The binder covers a surface of helices and loops on 6-carboxytetrahydropterin synthase from Algoriphagus, where exposed leucines lie among polar and charged residues beside a short strand. Every structure and outcome here reflects a computed view of the interface, and none comes from an experiment.

Target sequence: MISLTKKIEFEAAHRLSNYQGSCSEIHGHTYKLAATVGGMIDPDTDMILDFKTLKSILQLSVLDPLDHALILKENPENRRIFSAYTGKITWMQSEPTSERMIEWMAKKITALLPSTIELIELHLHETSGSFTTWKNIRG

Starting antibody Fv: VH: QVQLVQSGAEVKKPGSSVKVSCKASGYTSTDNPINWVRQAPGQGLEWMGRVDPNNGNTDYAEKFKKRVTITADKSTSTAYMELSSLRSEDTAVYYCARIDIGEEFSYYWGQGTLVTVSS VL: EIVLTQSPDFQSVTPKEKVTITCSANSAVFNLYWYQQKPDQSPKLWVHGVSKLASGVPSRFSGSGSGTDFTLTINSLEAEDAATYYCHHFNYEPQTFGGGTKVEIK

The predicted pose of the binder on its target:
Amino acid sequence: MISLTKKIEFEAAHRLSNYQGSCSEIHGHTYKLAATVGGMIDPDTDMILDFKTLKSILQLSVLDPLDHALILKENPENRRIFSAYTGKITWMQSEPTSERMIEWMAKKITALLPSTIELIELHLHETSGSFTTWKNIRG
Amino acid sequence: QVQLVQSGAEVKKPGSSVKVSCKASGYTSTDNPINWVRQAPGQGLEWMGRVDPNNGNTDYAEKFKKRVTITADKSTSTAYMELSSLRSEDTAVYYCARIDIGEEFSYYWGQGTLVTVSS
Amino acid sequence: EIVLTQSPDFQSVTPKEKVTITCSANSAVFNLYWYQQKPDQSPKLWVHGVSKLASGVPSRFSGSGSGTDFTLTINSLEAEDAATYYCHHFNYEPQTFGGGTKVEIK
């Protein structure tokens, strides 16, 4: 099976509101994402997908919402606490842990992919020493 | 549910300017770029440009680059499209539109704003 | 700049008959979108990712194609399907739309 991998980086911060009941700090990271897609080679183009299109998909699905964003769980308390914040906020339905962020990314990327192209795998690094992996489960 | 609500219809004279607003209401997970598309009577759709409401960055179609200014006011969740040096061929319905990727992919459009340019 | 050419410009079709709309690009496009627009209404996303139906779109619609040639099909036309259909890409700047195909009930 032939697959394509595109790597992107973005800067974002997050806060885990229930991590410490009395005190939570905003943490910034350089996130590194490797996205792997697969499909059939198109006989008209001799490509599965061009990297420019894959880059555009990752721009819309990941970079546009997350680059230079503060990523927060959507709830009334966070809406109140950050009501005066004028920077970029991206709201998630869960705490923005690496596991939940990579799930979120998988959904957004898949929604933008052409129907003949499948998201196979994501690798998300918060730090150089560790990463989270999402894999598409096929029956 | 996200809605894009645009300002009302306008009648303008040649040589003047028009500024159309597009207010986003309802809950959204992200503030994706706002696109502007116009449609002259009996004609197809024509992309004019877009703005990222988070940083103000814009991209314009070459045809409109010298006459269009697209801006956003994040505090009011409103985007604006201003077209200057109006001509009769600028008579069109002007739409704002935005991608939203929730549980499913969506592309929301405002209701449209008719701008009529006549003497 | 990628030019999208739709065909035909206009169709008048008997209810329950098949409708075929084509969109041809002047260079390869890997991701294509379709919109439905009824008179005096805004466009609505109808198909994305070449063949993925938008939420609420009936299964009688299908999208297909690759490279430079794409098709929107209505297997059995219903009265509510009378509208103008546009193809669209935004893989490359500038974004462009096809010229539209108006579908009427005969």

Binder residues are marked HC (heavy chain) or LC (light chain) and numbered sequentially along each chain; unmarked residues are the target's. Each variant is made from the template, the best design so far.

Should the HC F105D/LC F30H/LC Y92E variant be considered a downgrade from the starting template?

Result: Yes, a large predicted downgrade. In the template, HC Phe105 rests on Leu112, LC Phe30 covers Thr45, Met47, Leu49 and Asp50, and LC Tyr92 hydrogen-bonds to Asp50. The variant cannot be placed reliably. Polar replacements probably suit the nonpolar patches poorly, though no single mutation can be blamed.

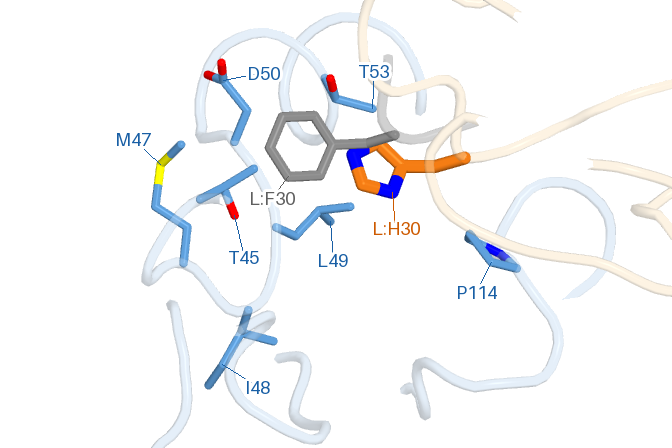
LC F30H near Thr45, Met47, Leu49 and Asp50, with the old side chain gray, the new one orange and target residues blue. Each close-up shows one of several predicted models, with close polar atoms joined by dashes; the text goes by what most predictions agree on, which may be fewer bonds.

Does HC S29V/HC T30W/LC K52N reduce affinity for the target?

Result: Yes, predicted affinity falls sharply. The template's HC Ser29 pairs backbones with Trp91, HC Thr30 touches Pro65 and Thr90, and LC Lys52 hydrogen-bonds to the backbone of Thr110 and Leu113. No dependable pose emerges for the variant; added bulk or the loss of lysine's reach may be responsible.

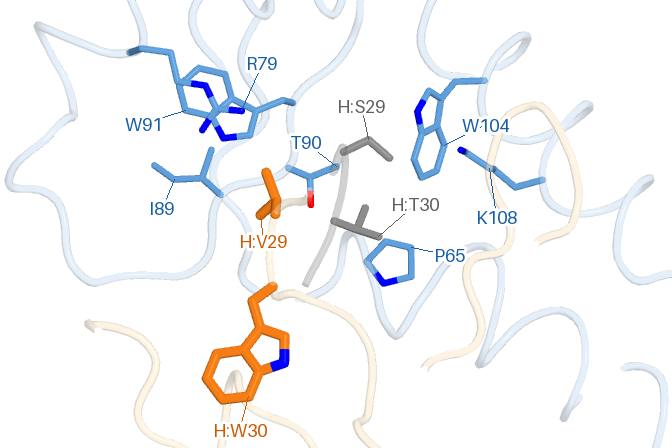
HC S29V/HC T30W laid onto the template's pose, near Pro65, Thr90 and Trp91.

True or false: HC E103D/LC S51A strengthens binding.

Result: True, predicted binding improves, and this becomes the template. Neither acid at HC 103 holds a steady contact, while LC Ala51 gives up serine's hydrogen bond to Ser115 and only grazes it. The contacts do not explain the gain.

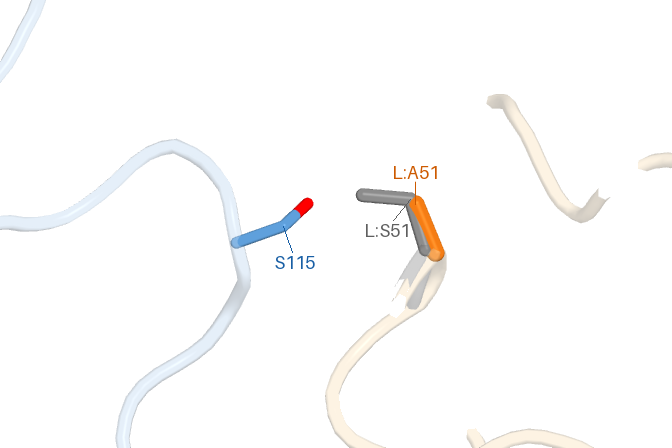
LC S51A beside Ser115.

Does HC I99L weaken or strengthen the binder's grip?

Result: It strengthens the modelled grip and is carried forward. Both isomers lie against Leu60, but HC Phe105 now reaches Ala111 and LC Asn91 hydrogen-bonds to Ser56. Moving the side chain's branch may let neighbouring loops settle more closely.

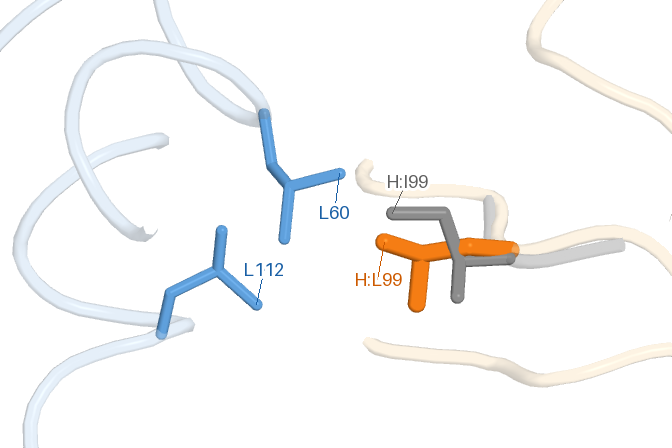
HC I99L with Leu60 and Leu112.

Is the HC T30M/LC V50N/LC A51N variant a downgrade from the template?

Result: Yes, a steep predicted downgrade. HC Met30 loses threonine's contact with Pro65, and LC Asn50 loses valine's faint touch on Pro114 and Ser115, although LC Asn51 hydrogen-bonds to Ser115. The pose shifts, parting HC Ser29 from Trp91 and moving LC Phe30 from Thr45 and Met47 to Ser56 and Ile57. These losses plausibly outweigh the new contacts.

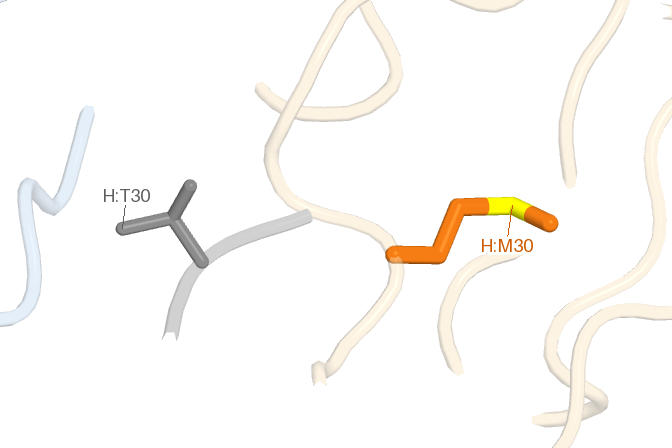
HC T30M, with the template laid onto the variant's pose and no target residue near enough to draw.

Does HC L99W/LC A28L/LC Y33G reduce affinity?

Result: Yes, computed affinity drops greatly. HC Trp99 still meets Leu60 and LC Leu28 sits more fully on Thr45, but LC Gly33 loses tyrosine's light contact with Leu112, and HC Phe105 leaves Ala111. Adding one large ring and deleting another may disturb how the loops support each other.

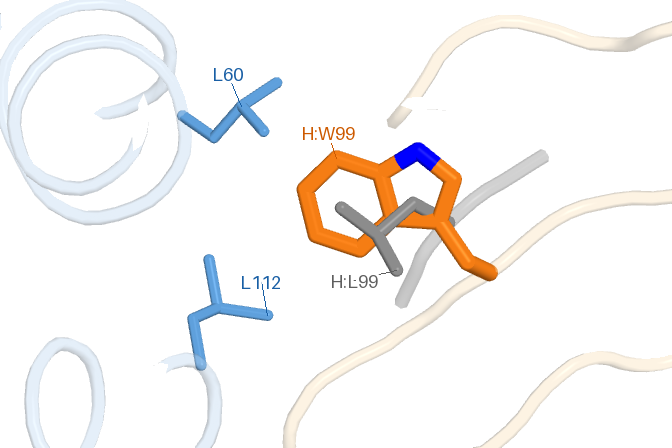
HC L99W with Leu60 and Leu112.

True or false: HC N54Y/HC I101V/LC Y92E strengthens binding.

Result: False; predicted binding gets weaker. HC Tyr54 adds His68 to the Lys88 contact, and HC Val101 keeps isoleucine's partners. LC Glu92 trades hydrogen bonds to Asp50 and Thr53 for a salt bridge with Lys52. Elsewhere, HC Arg50 pairs with Asp64, while HC Phe105 leaves Ala111 and LC Asn91 leaves Ser56. An acid near Asp50 may cost more than the salt bridges return.

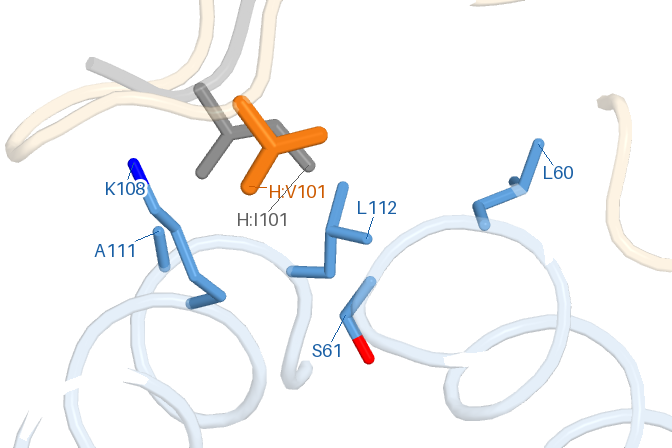
HC I101V near Leu60, Lys108 and Leu112.

Does HC I101V/LC N91E weaken or strengthen the grip?

Result: Neither; the modelled grip is essentially unchanged, and the template stays. HC Val101 preserves the backbone hydrogen bond to Lys108 and the packing against Lys108 and Leu112. LC Glu91 still touches Thr53 and Ser56, now bonding to the latter through its backbone.

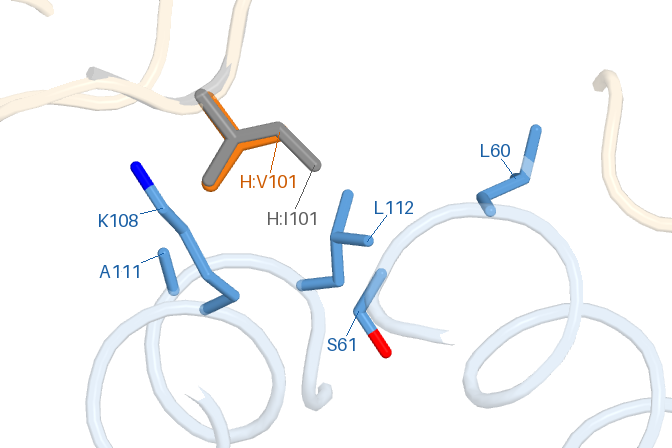
HC I101V with Lys108, Ala111 and Leu112.

Should HC I101V/HC F105I/LC N91E be considered a downgrade?

Result: No, it is a predicted upgrade, and all three mutations enter the template. Only HC F105I separates this variant from the previous one, so it earns the credit in this background. Like phenylalanine, HC Ile105 contacts Ala111 and Leu112, but a compact aliphatic group may fit that helix better. HC Val101 keeps its contacts, and LC Glu91 leaves Ser56 to hydrogen-bond with Thr53.

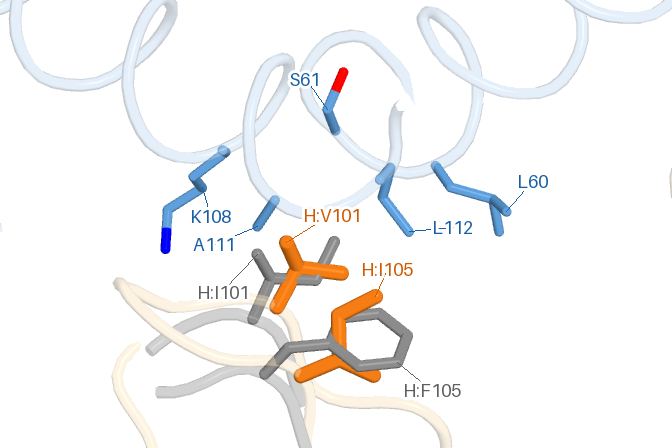
HC I101V/HC F105I near Lys108, Ala111 and Leu112.

Does HC Y27R/HC N54Y/LC F30V reduce affinity?

Result: Yes, expected affinity is much lower. HC Arg27 gains a salt bridge with Glu74 but approaches the like-charged Arg79, while HC Tyr54 stays on Lys88. LC Val30 touches only Leu49 and Pro114, abandoning Thr45, Met47, Asp50 and Thr53. Losing the ring's broad coverage is a likely contributor.

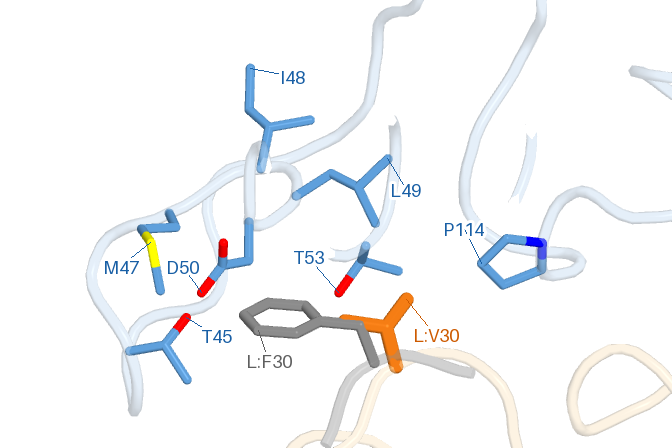
LC F30V with Thr45, Met47, Leu49 and Pro114.

True or false: HC Y27R/HC S29F/LC F30V strengthens binding.

Result: False; predicted binding gets far weaker. LC Val30 again covers less surface. HC Arg27 and HC Phe29 find no lasting partner, the backbone bond to Trp91 disappears, and HC Thr30 leaves Pro65 and Thr90. Both variants with LC F30V also carry HC Y27R, so their effects cannot be separated.

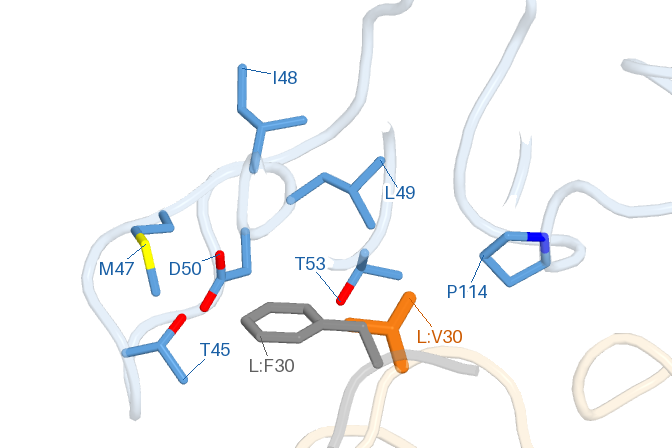
LC F30V near Met47, Leu49, Asp50 and Thr53.

Does HC D103E/LC Y92F weaken or strengthen the grip?

Result: Neither; the computed grip is about the same, and the template stays. HC 103 remains at the fringe, near Ala111. LC Phe92 loses the hydrogen bond to Asp50 but still lies against Asp50 and Lys52, suggesting that the ring matters more than its hydroxyl.

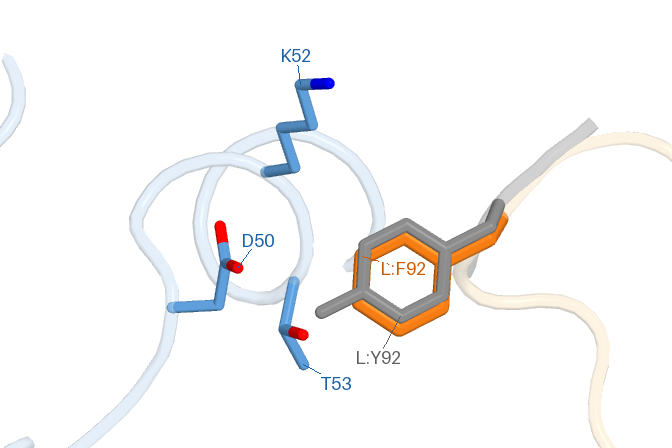
LC Y92F with Asp50, Lys52 and Thr53.

Is LC G49A/LC E91Y a downgrade from the template?

Result: Yes, a predicted downgrade. LC Tyr91 reaches beyond Thr53 to Ser56, Ile57, Leu60 and Leu112, yet LC Ala49 loses glycine's backbone hydrogen bonds to Ser115. Glycine may permit a close approach that extra packing elsewhere cannot replace.

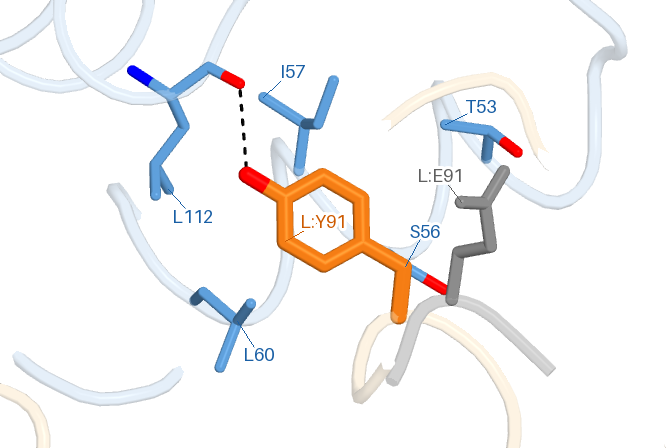
LC E91Y with Thr53, Ser56, Ile57, Leu60 and Leu112.

Does HC V101L/LC F90Y reduce affinity?

Result: No, predicted affinity stays about as it is, and the template is retained. HC Leu101 adds Ser61 to its partners and LC Tyr90 adds Ser56 while keeping Leu60, but HC Ile105 loses Ala111. The gains and loss may cancel.

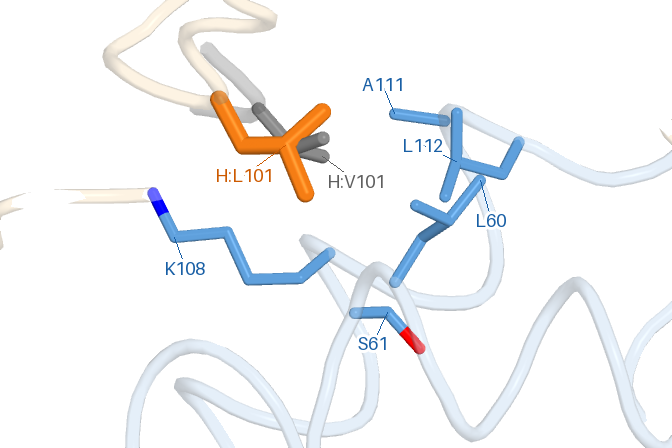
HC V101L near Ser61, Lys108 and Leu112.

The best design overall carries HC I99L/I101V/E103D/F105I and LC S51A/N91E. Its interface is confidently modelled, and it is predicted to bind far better than the start.

Final design: VH: QVQLVQSGAEVKKPGSSVKVSCKASGYTSTDNPINWVRQAPGQGLEWMGRVDPNNGNTDYAEKFKKRVTITADKSTSTAYMELSSLRSEDTAVYYCARLDVGDEISYYWGQGTLVTVSS VL: EIVLTQSPDFQSVTPKEKVTITCSANSAVFNLYWYQQKPDQSPKLWVHGVAKLASGVPSRFSGSGSGTDFTLTINSLEAEDAATYYCHHFEYEPQTFGGGTKVEIK

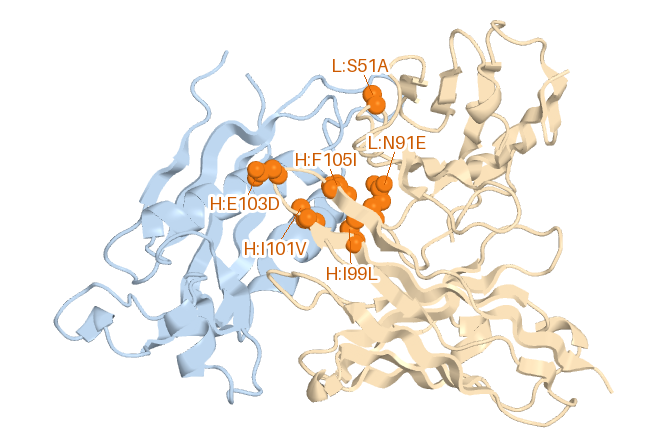
The final complex, with the target pale blue, the binder pale orange and side chains that differ from the start as orange spheres.

The predictions favor medium-sized aliphatic side chains against Leu60, Lys108, Ala111 and Leu112: leucine at HC 99, isoleucine at HC 105, and valine, isoleucine or leucine at HC 101. They also appear to favor aromatic rings at LC 30, over Met47 and Leu49, and at LC 92, beside Asp50 and Lys52. Small residues at HC 29, HC 30 and LC 49 accompany intact backbone bonds to Trp91 and Ser115, while either acid seems acceptable at HC 103.

Although the evidence comes from combined mutations, the predictions argue against enlarging those small residues, replacing LC Phe30 with something smaller or more polar, or placing acids at HC 105 or LC 92. A new salt bridge or wider contact is no guarantee of better predicted binding when existing contacts are lost along the way.